Student: The target is a DNA-binding CsgD family transcriptional regulator from Streptomycetaceae: MNNDGPVLSALDAQVLEGVARGESTVQLASRLYLSRQGIEYRVGQMLRRFDAPNRPALVARAHALGVFAAGQWPPRVLPERVK

The starting nanobody is: QVQLQESGGGLVQAGGSLRLSCAASGRIDSNTVMGWYRQAPGKEREFVATIFDDGYTTYADSVKGRFTISRDNAKNTVYLQMNSLKPEDTAVYYCAAYEFSFYGSGSSGGGVIYYWGQGTQVTVSS

This is the structural model for those sequences.
């Protein structure tokens, strides 16, 4: 267990899982009932938090930090990483 | 579990202003994502504005620069200040609150639940 790993809101965990599944901003916005701008804002915050230049790097760094359950598809954020 | 009550609607001339309020009760706090939607006669409900848990705001293009969403955490109340009103702003305005779930919380597959208020009529005369 990595106790130093990030802890995400339920919203951000859902956004991150969607990004890891390959959902577009439009798909995320529709599923979460938010504007595209709102989704881009949350993704942008996570890019900065995870020091990631883009969405593929965000997913890779989140995985390396122990945010996702290992060996699982679809990708799932571990419950202990959600506040 | 969550109850939302809008107020502040009414009739106003074009160019005028109104301030809508949404009092929230139940299992809701200052960290809840909230928003405003509207529905004009014969049209589908459309997004107006959202205020996020950290205070970030988003707006529909049609209202940017004229409308401002804000929150008073002490009163558990969200506001929509509507300035420079136009006849096309005529609609029933609904307050919404978002409850996001996560797969470990007992929700099937995760998701979002909307809570809606009753709506308040805004009518802008030309």
């Amino acid at each position: 267990m990595n106790n130093d790993g990030p802890v995400l809101s339920a919203l951000d965990a859902q956004v991150l899982e969607g990004v890891a599944r390959g959902e577009s901003t439009v798909q995320l916005a529709s599923r979460l009932y938010l504007s595209r701008q709102g989704i881009e804002y949350r993704v942008g915050q996570m890019l900065r938090r995870f020091d990631a230049p883009n969405r593929p790097a965000l997913v890779a760094r989140a995985h390396a930090l122990g945010v996702f359950a290992a060996g699982q598809w679809p990708p799932r954020v571990l419950p202990e990483r959600v506040k | 579990q969550v109850q939302l009550q809008e107020s502040g609607g009414g009739l106003v001339q074009a160019g005028g202003s109104l301030r809508l309020s949404c009092a929230a009760s139940g299992r809701i706090d200052s960290n809840t994502v909230m928003g405003w939607y509207r529905q004009a006669p014969g049209k589908e409900r459309e997004f107006v504005a959202t205020i996020f848990d950290d205070g970030y705001t988003t707006y529909a293009d049609s209202v940017k620069g004229r409308f401002t969403i804000s929150r008073d955490n002490a009163k558990n109340t969200v506001y929509l200040q509507m300035n420079s009103l136009k006849p096309e702003d005529t609609a029933v305005y609904y307050c919404a609150a978002y409850e996001f779930s996560f797969y470990g919380s007992g929700s099937s597959g995760g998701g979002v639940i909307y809570y809606w208020g009753q709506g308040t009529q805004v009518t802008v005369s030309s």

How does it sit?

Tutor: Every structure and outcome here reflects a computed picture of the interface, rather than an experimental measurement. Numbering is sequential along each chain, without an antibody scheme.

In the binder's CDR2 loop, Phe52 lies against target Leu11, Leu34, Gly38 and Arg42, while Asp53 forms a salt bridge with that arginine. Binder Asp54, Tyr56 and Thr58 add hydrogen bonds. CDR3 spreads hydrophobic side chains over the target, notably around its Leu32, Tyr33 and Leu34.

Student: What does Tyr56Val do?

Tutor: Predicted binding is reduced. The binder's tyrosine hydrogen-bonds to target Gln37 and rests against target Tyr41. Valine is short and lacks a hydroxyl, so it probably cannot do both jobs, though the variant has no reliable pose to inspect.

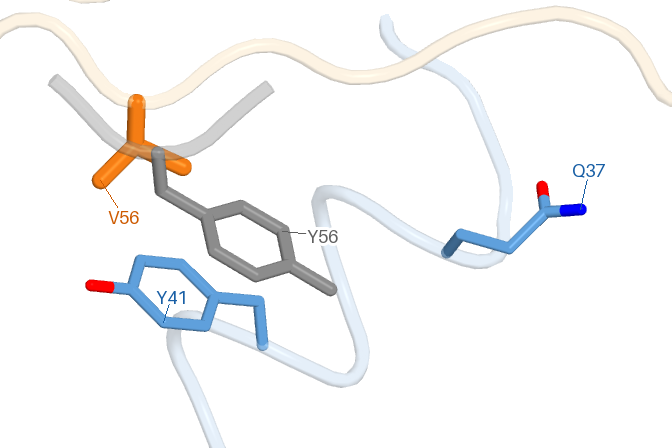
Tyr56Val near target Gln37 and Tyr41, with the old side chain gray, the new one orange and target residues blue. Only one of the repeated predictions is pictured each time, with dashes for its possible hydrogen bonds; the discussion ignores those that don't recur across predictions.

Student: And the longer Tyr56Leu?

Tutor: The predicted effect is strongly negative, and the binder's placement is again uncertain. Extra hydrophobic reach apparently cannot replace a flat ring with a polar tip.

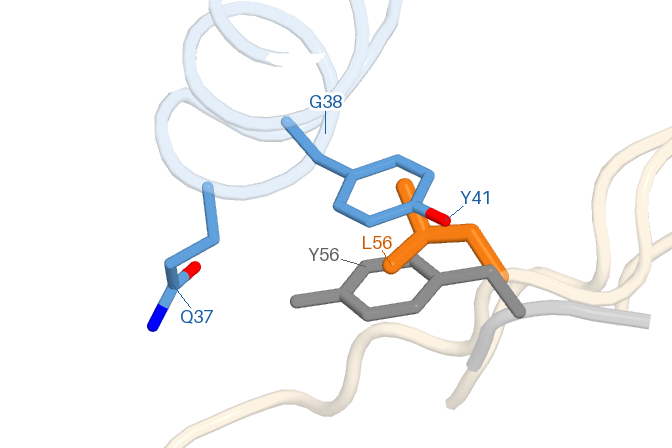
Tyr56Leu beside target Gln37, Gly38 and Tyr41.

Student: What about Tyr56Arg with Phe100Lys?

Tutor: Predicted binding is greatly reduced, with no dependable pose. Besides losing its tyrosine, the binder gains a charge where Phe100 nestles among target Ala10, Leu11, Leu32 and Leu34. Burying lysine there would probably be costly, but this step cannot separate the two substitutions.

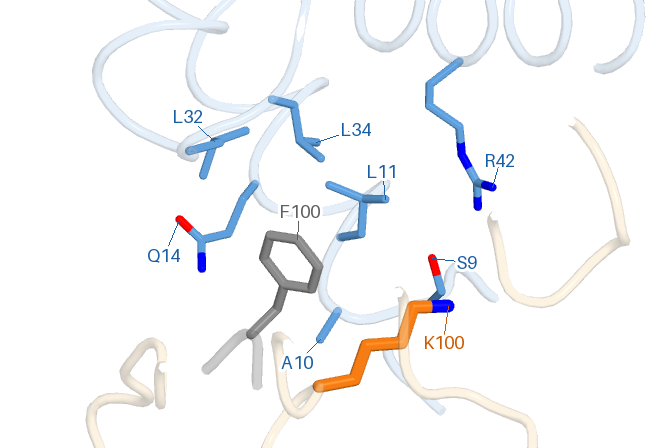
Phe100Lys laid onto the earlier pose, near target Ala10, Leu11, Leu32 and Leu34.

Student: How does Thr58Tyr fare?

Tutor: Its predicted effect is sharply negative. The binder's small threonine hydrogen-bonds to target Ser35 and fits against target Gln37. A bulky ring may crowd that spot, although the variant cannot be placed with confidence.

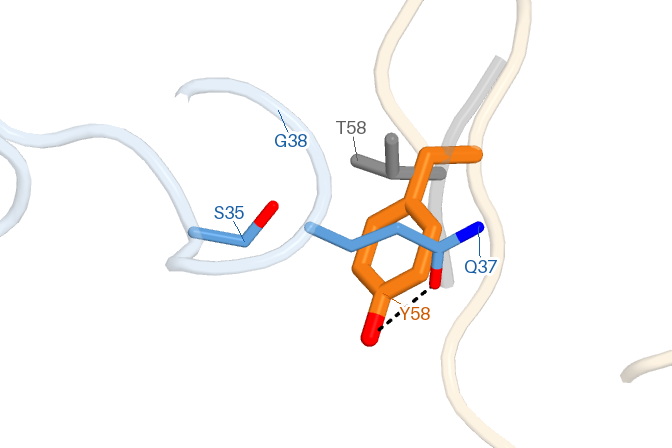
Thr58Tyr with target Ser35, Gln37 and Gly38.

Student: And Gly111Phe, in CDR3?

Tutor: Predicted binding is essentially unchanged. Both residues hydrogen-bond to target Gln14 through their backbone, and the ring adds no contact. The starting nanobody remains the best design so far.

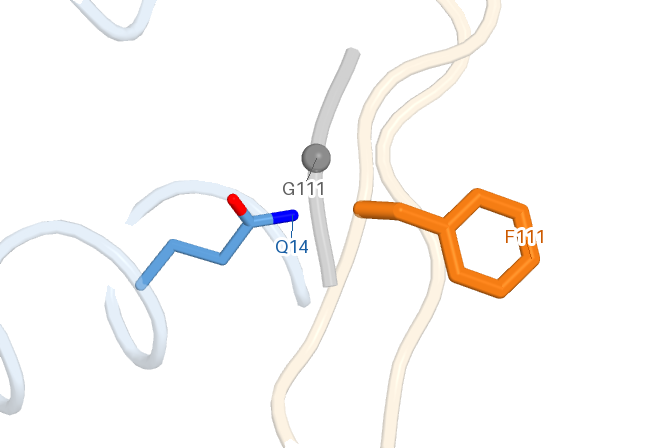
Gly111Phe beside target Gln14.

Student: What happens with Tyr98Phe and Gly110Arg together?

Tutor: Predicted binding is improved, and both carry forward. Binder position 98 still leans on target Tyr33, but gives up its hydrogen bond to that residue's backbone and its contact with target Leu34. Where glycine only grazes target Gln14, Arg110 lies against it and forms a salt bridge with target Glu17, albeit near the like charge of target Arg76.

Elsewhere, binder Asn31 gains a hydrogen bond to the backbone of target Ala10, and binder Phe102 reaches target Ala10 and Glu17. The salt bridge plausibly helps, but neither substitution can be credited alone.

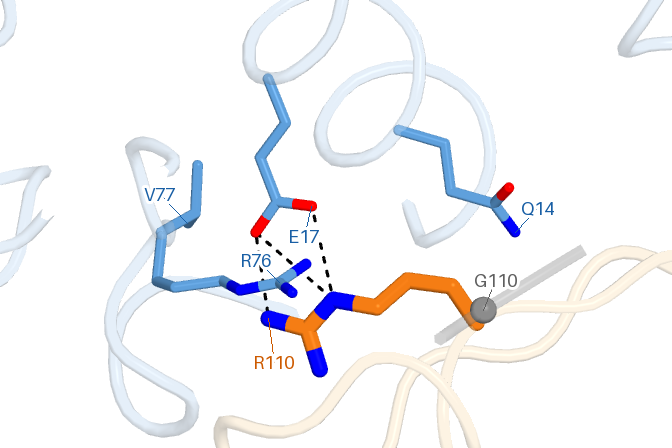
Gly110Arg among target Gln14, Glu17, Arg76 and Val77.

Student: On that design, what does Ser107Leu do?

Tutor: The predicted effect is about neutral. The binder's serine brushes target Arg76, while leucine meets target Pro74, a contact that seems to add little. Serine stays.

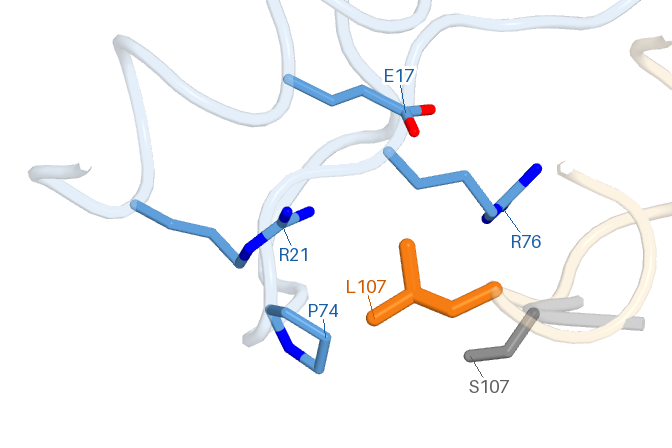
Ser107Leu with target Glu17, Arg21, Pro74 and Arg76.

Student: And Tyr56Lys?

Tutor: Predicted binding is much reduced, and no trustworthy pose emerges. A flexible, charged chain seems a poor replacement for the ring that spans target Gln37 and Tyr41.

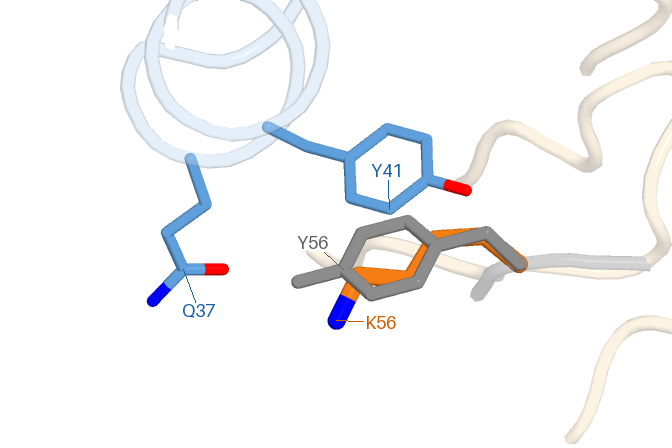
Tyr56Lys near target Gln37 and Tyr41.

Student: What about Tyr59Leu, in the same loop?

Tutor: This leaves predicted binding about unchanged and is not kept. Either residue only skims target Gln37, so there is probably little to lose.

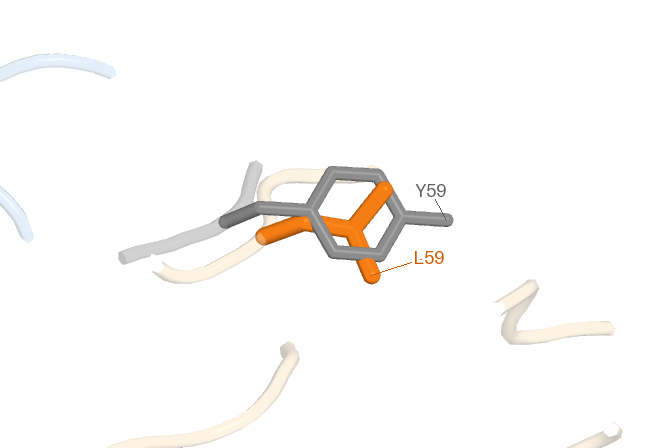
Tyr59Leu, with no target residue close enough to draw.

Student: And Ser107Thr?

Tutor: There is no clear predicted effect, so serine remains. Threonine is similarly small and polar, and its contact with target Arg76 is just as marginal.

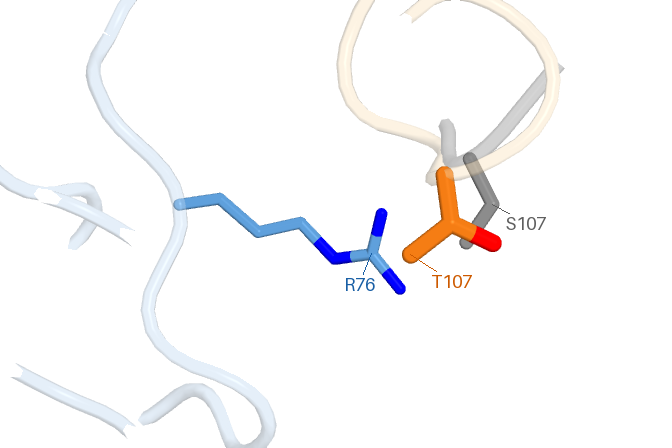
Ser107Thr beside target Arg76.

Student: What follows from Phe98Leu?

Tutor: The predicted effect is positive, making this the best design so far. Both side chains rest on target Tyr33, so an aromatic ring appears unnecessary here. Leucine may fit more comfortably, but the contacts do not explain the gain.

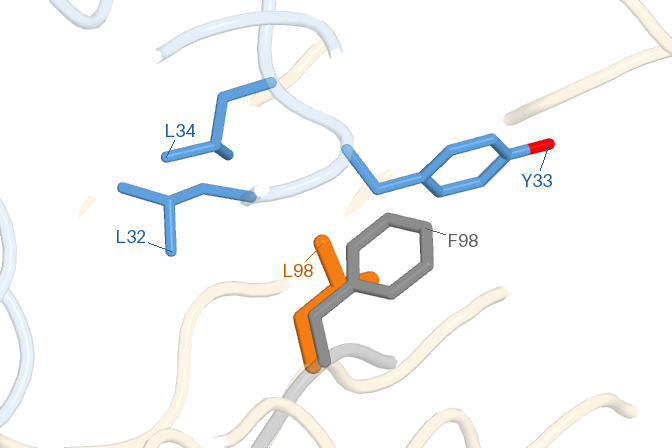
Phe98Leu against target Leu32, Tyr33 and Leu34.

Student: With that leucine in place, how does Tyr56Lys fare?

Tutor: Predicted binding is again greatly reduced. Lysine touches target Tyr41 but loses the hydrogen bond to target Gln37, and the binder shifts. Binder Phe52 parts from target Tyr41, binder Phe102 from target Glu17, and the backbone of binder Ser105 from target Arg76. This suggests that the tyrosine helps position both loops.

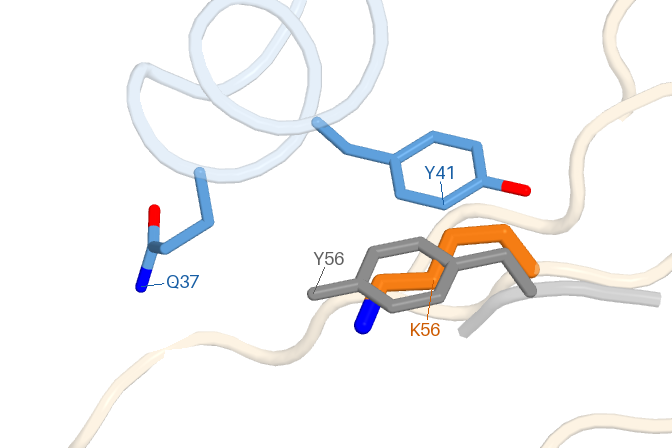
Tyr56Lys with target Gln37 and Tyr41.

Student: What does Phe52Ile do?

Tutor: It has a large negative predicted effect. In the best design so far, the ring touches target Leu11, Gly38, Tyr41 and Arg42, whereas isoleucine reaches only Tyr41. The salt bridge from binder Asp53 to target Arg42 also goes, along with some packing by binder Asp54 and Phe100. The ring's breadth seems to matter beyond its hydrophobicity.

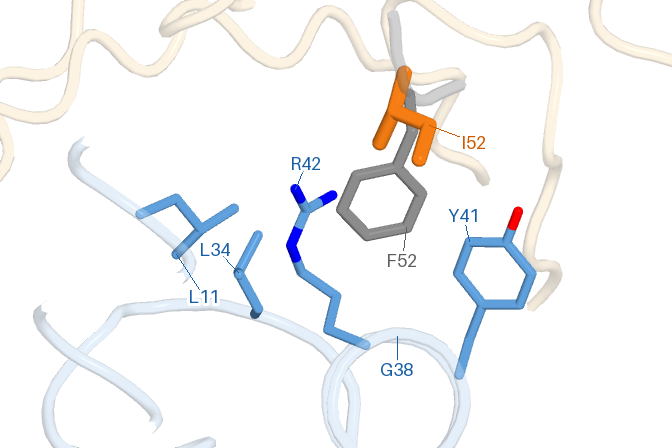
Phe52Ile among target Leu11, Leu34, Gly38, Tyr41 and Arg42.

Student: And Tyr56Arg by itself?

Tutor: Predicted binding is severely reduced, leaving the pose uncertain. Arginine can stack and donate hydrogen bonds, but apparently cannot match tyrosine's fit against target Gln37 and Tyr41. It might therefore account for the earlier paired loss without Phe100Lys.

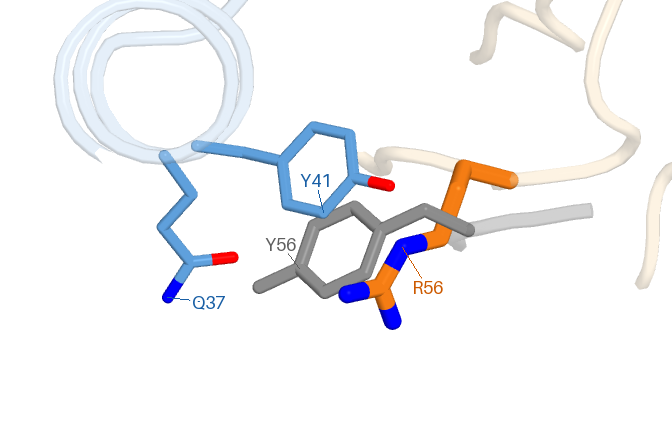
Tyr56Arg near target Gln37 and Tyr41.

Student: What about Ser107Gly?

Tutor: Predicted binding is roughly unchanged, and serine is retained. Glycine, too, hardly meets target Arg76. Binder Arg110 gains packing on target Glu17 and a hydrogen bond to the backbone of target Val77, while binder Ser105 loses its backbone bond to target Arg76. These changes may cancel.

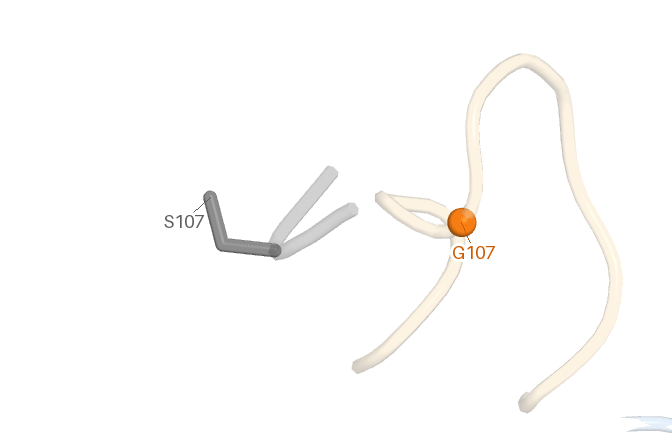
Ser107Gly, with the old binder laid onto the new pose and no target residue near enough to draw.

Student: How does Tyr114Val turn out?

Tutor: Predicted binding is improved, so valine is kept. It preserves the contact with target Tyr33, while binder Leu98 now reaches target Leu34. Binder Arg110 trades packing on target Gln14 for packing and a backbone hydrogen bond with target Arg31. Binder Phe52 and Ser105 lose their respective contacts with target Tyr41 and Arg76. Perhaps the smaller side chain lets its neighbours settle closer.

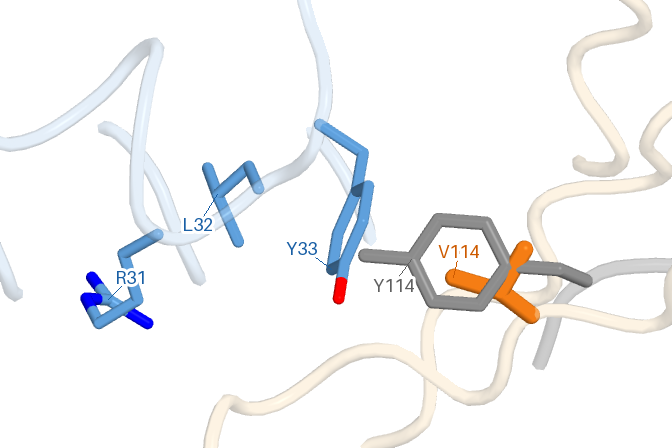
Tyr114Val beside target Arg31, Leu32 and Tyr33.

Student: And Asp54Ser combined with Tyr103Asp?

Tutor: The predicted effect is strongly negative. Binder Asp54 packs against and hydrogen-bonds to target Tyr41, and the backbone of binder Tyr103 bonds to target Arg76. Neither replacement holds a stable contact. The pose moves, binder Asp53 loses its salt bridge, and binder Phe102 leaves target Glu17 and Val77. Either substitution, or both, could be responsible.

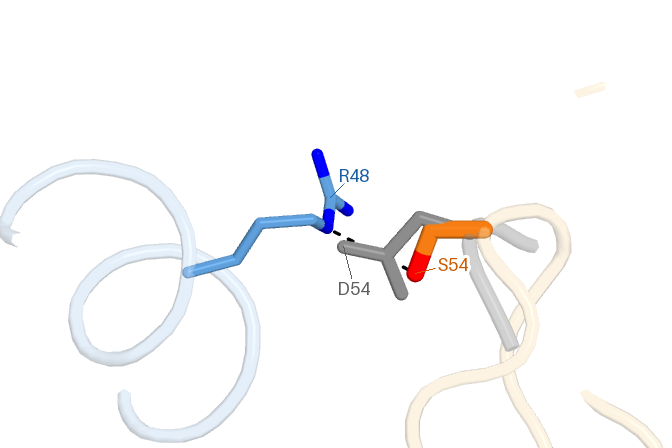
Asp54Ser near target Arg48, with the old binder laid onto the new pose.

Student: What does Ser107Glu do?

Tutor: This step has a positive predicted effect and is kept. Serine grazes target Arg76, while glutamate has no persistent partner on the target. Longer-range attraction to that arginine would fit the neutral results for uncharged leucine, threonine and glycine, but the contacts leave the gain unexplained.

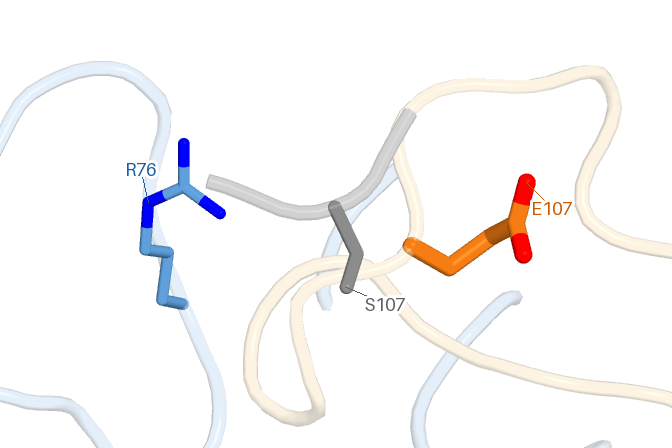
Ser107Glu near target Arg76.

Student: Which design ranks highest overall?

Tutor: The one carrying Tyr98Leu, Ser107Glu, Gly110Arg and Tyr114Val. Its predicted binding is greatly improved over the start, and its interface is confidently modelled: QVQLQESGGGLVQAGGSLRLSCAASGRIDSNTVMGWYRQAPGKEREFVATIFDDGYTTYADSVKGRFTISRDNAKNTVYLQMNSLKPEDTAVYYCAALEFSFYGSGESGRGVIVYWGQGTQVTVSS

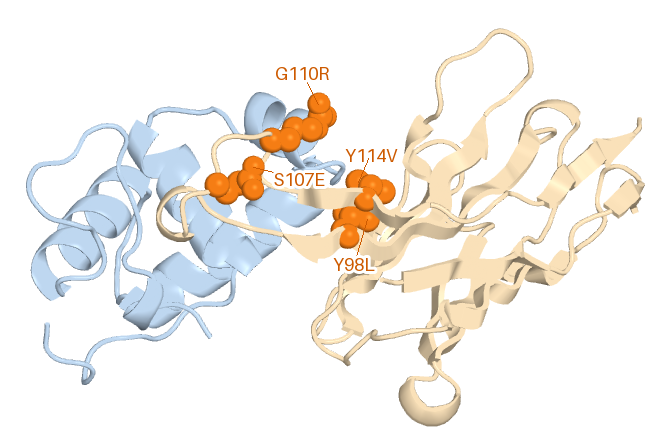
The final complex, with the target pale blue, the binder pale orange and side chains that differ from the start as orange spheres.

Student: So what does this target want from a binder?

Tutor: The predictions favor preserving the binder's CDR2 contacts: a broad ring at 52, tyrosine at 56 against target Gln37 and Tyr41, and a small hydroxyl-bearing residue at 58. Binder Asp53 and Asp54 supply polar contacts, while Phe100, Phe102 and Tyr103 provide aromatic packing, though none of these five is varied alone.

In CDR3, they favor compact hydrophobic residues at 98 and 114 around target Tyr33, and glutamate at 107. Arginine at 110, supported only as part of a pair, ends up against target Ser30, Arg31 and Tyr33. They count against aliphatic or positively charged residues at binder position 56, isoleucine at 52, a bulky ring at 58, and Asp54Ser together with Tyr103Asp.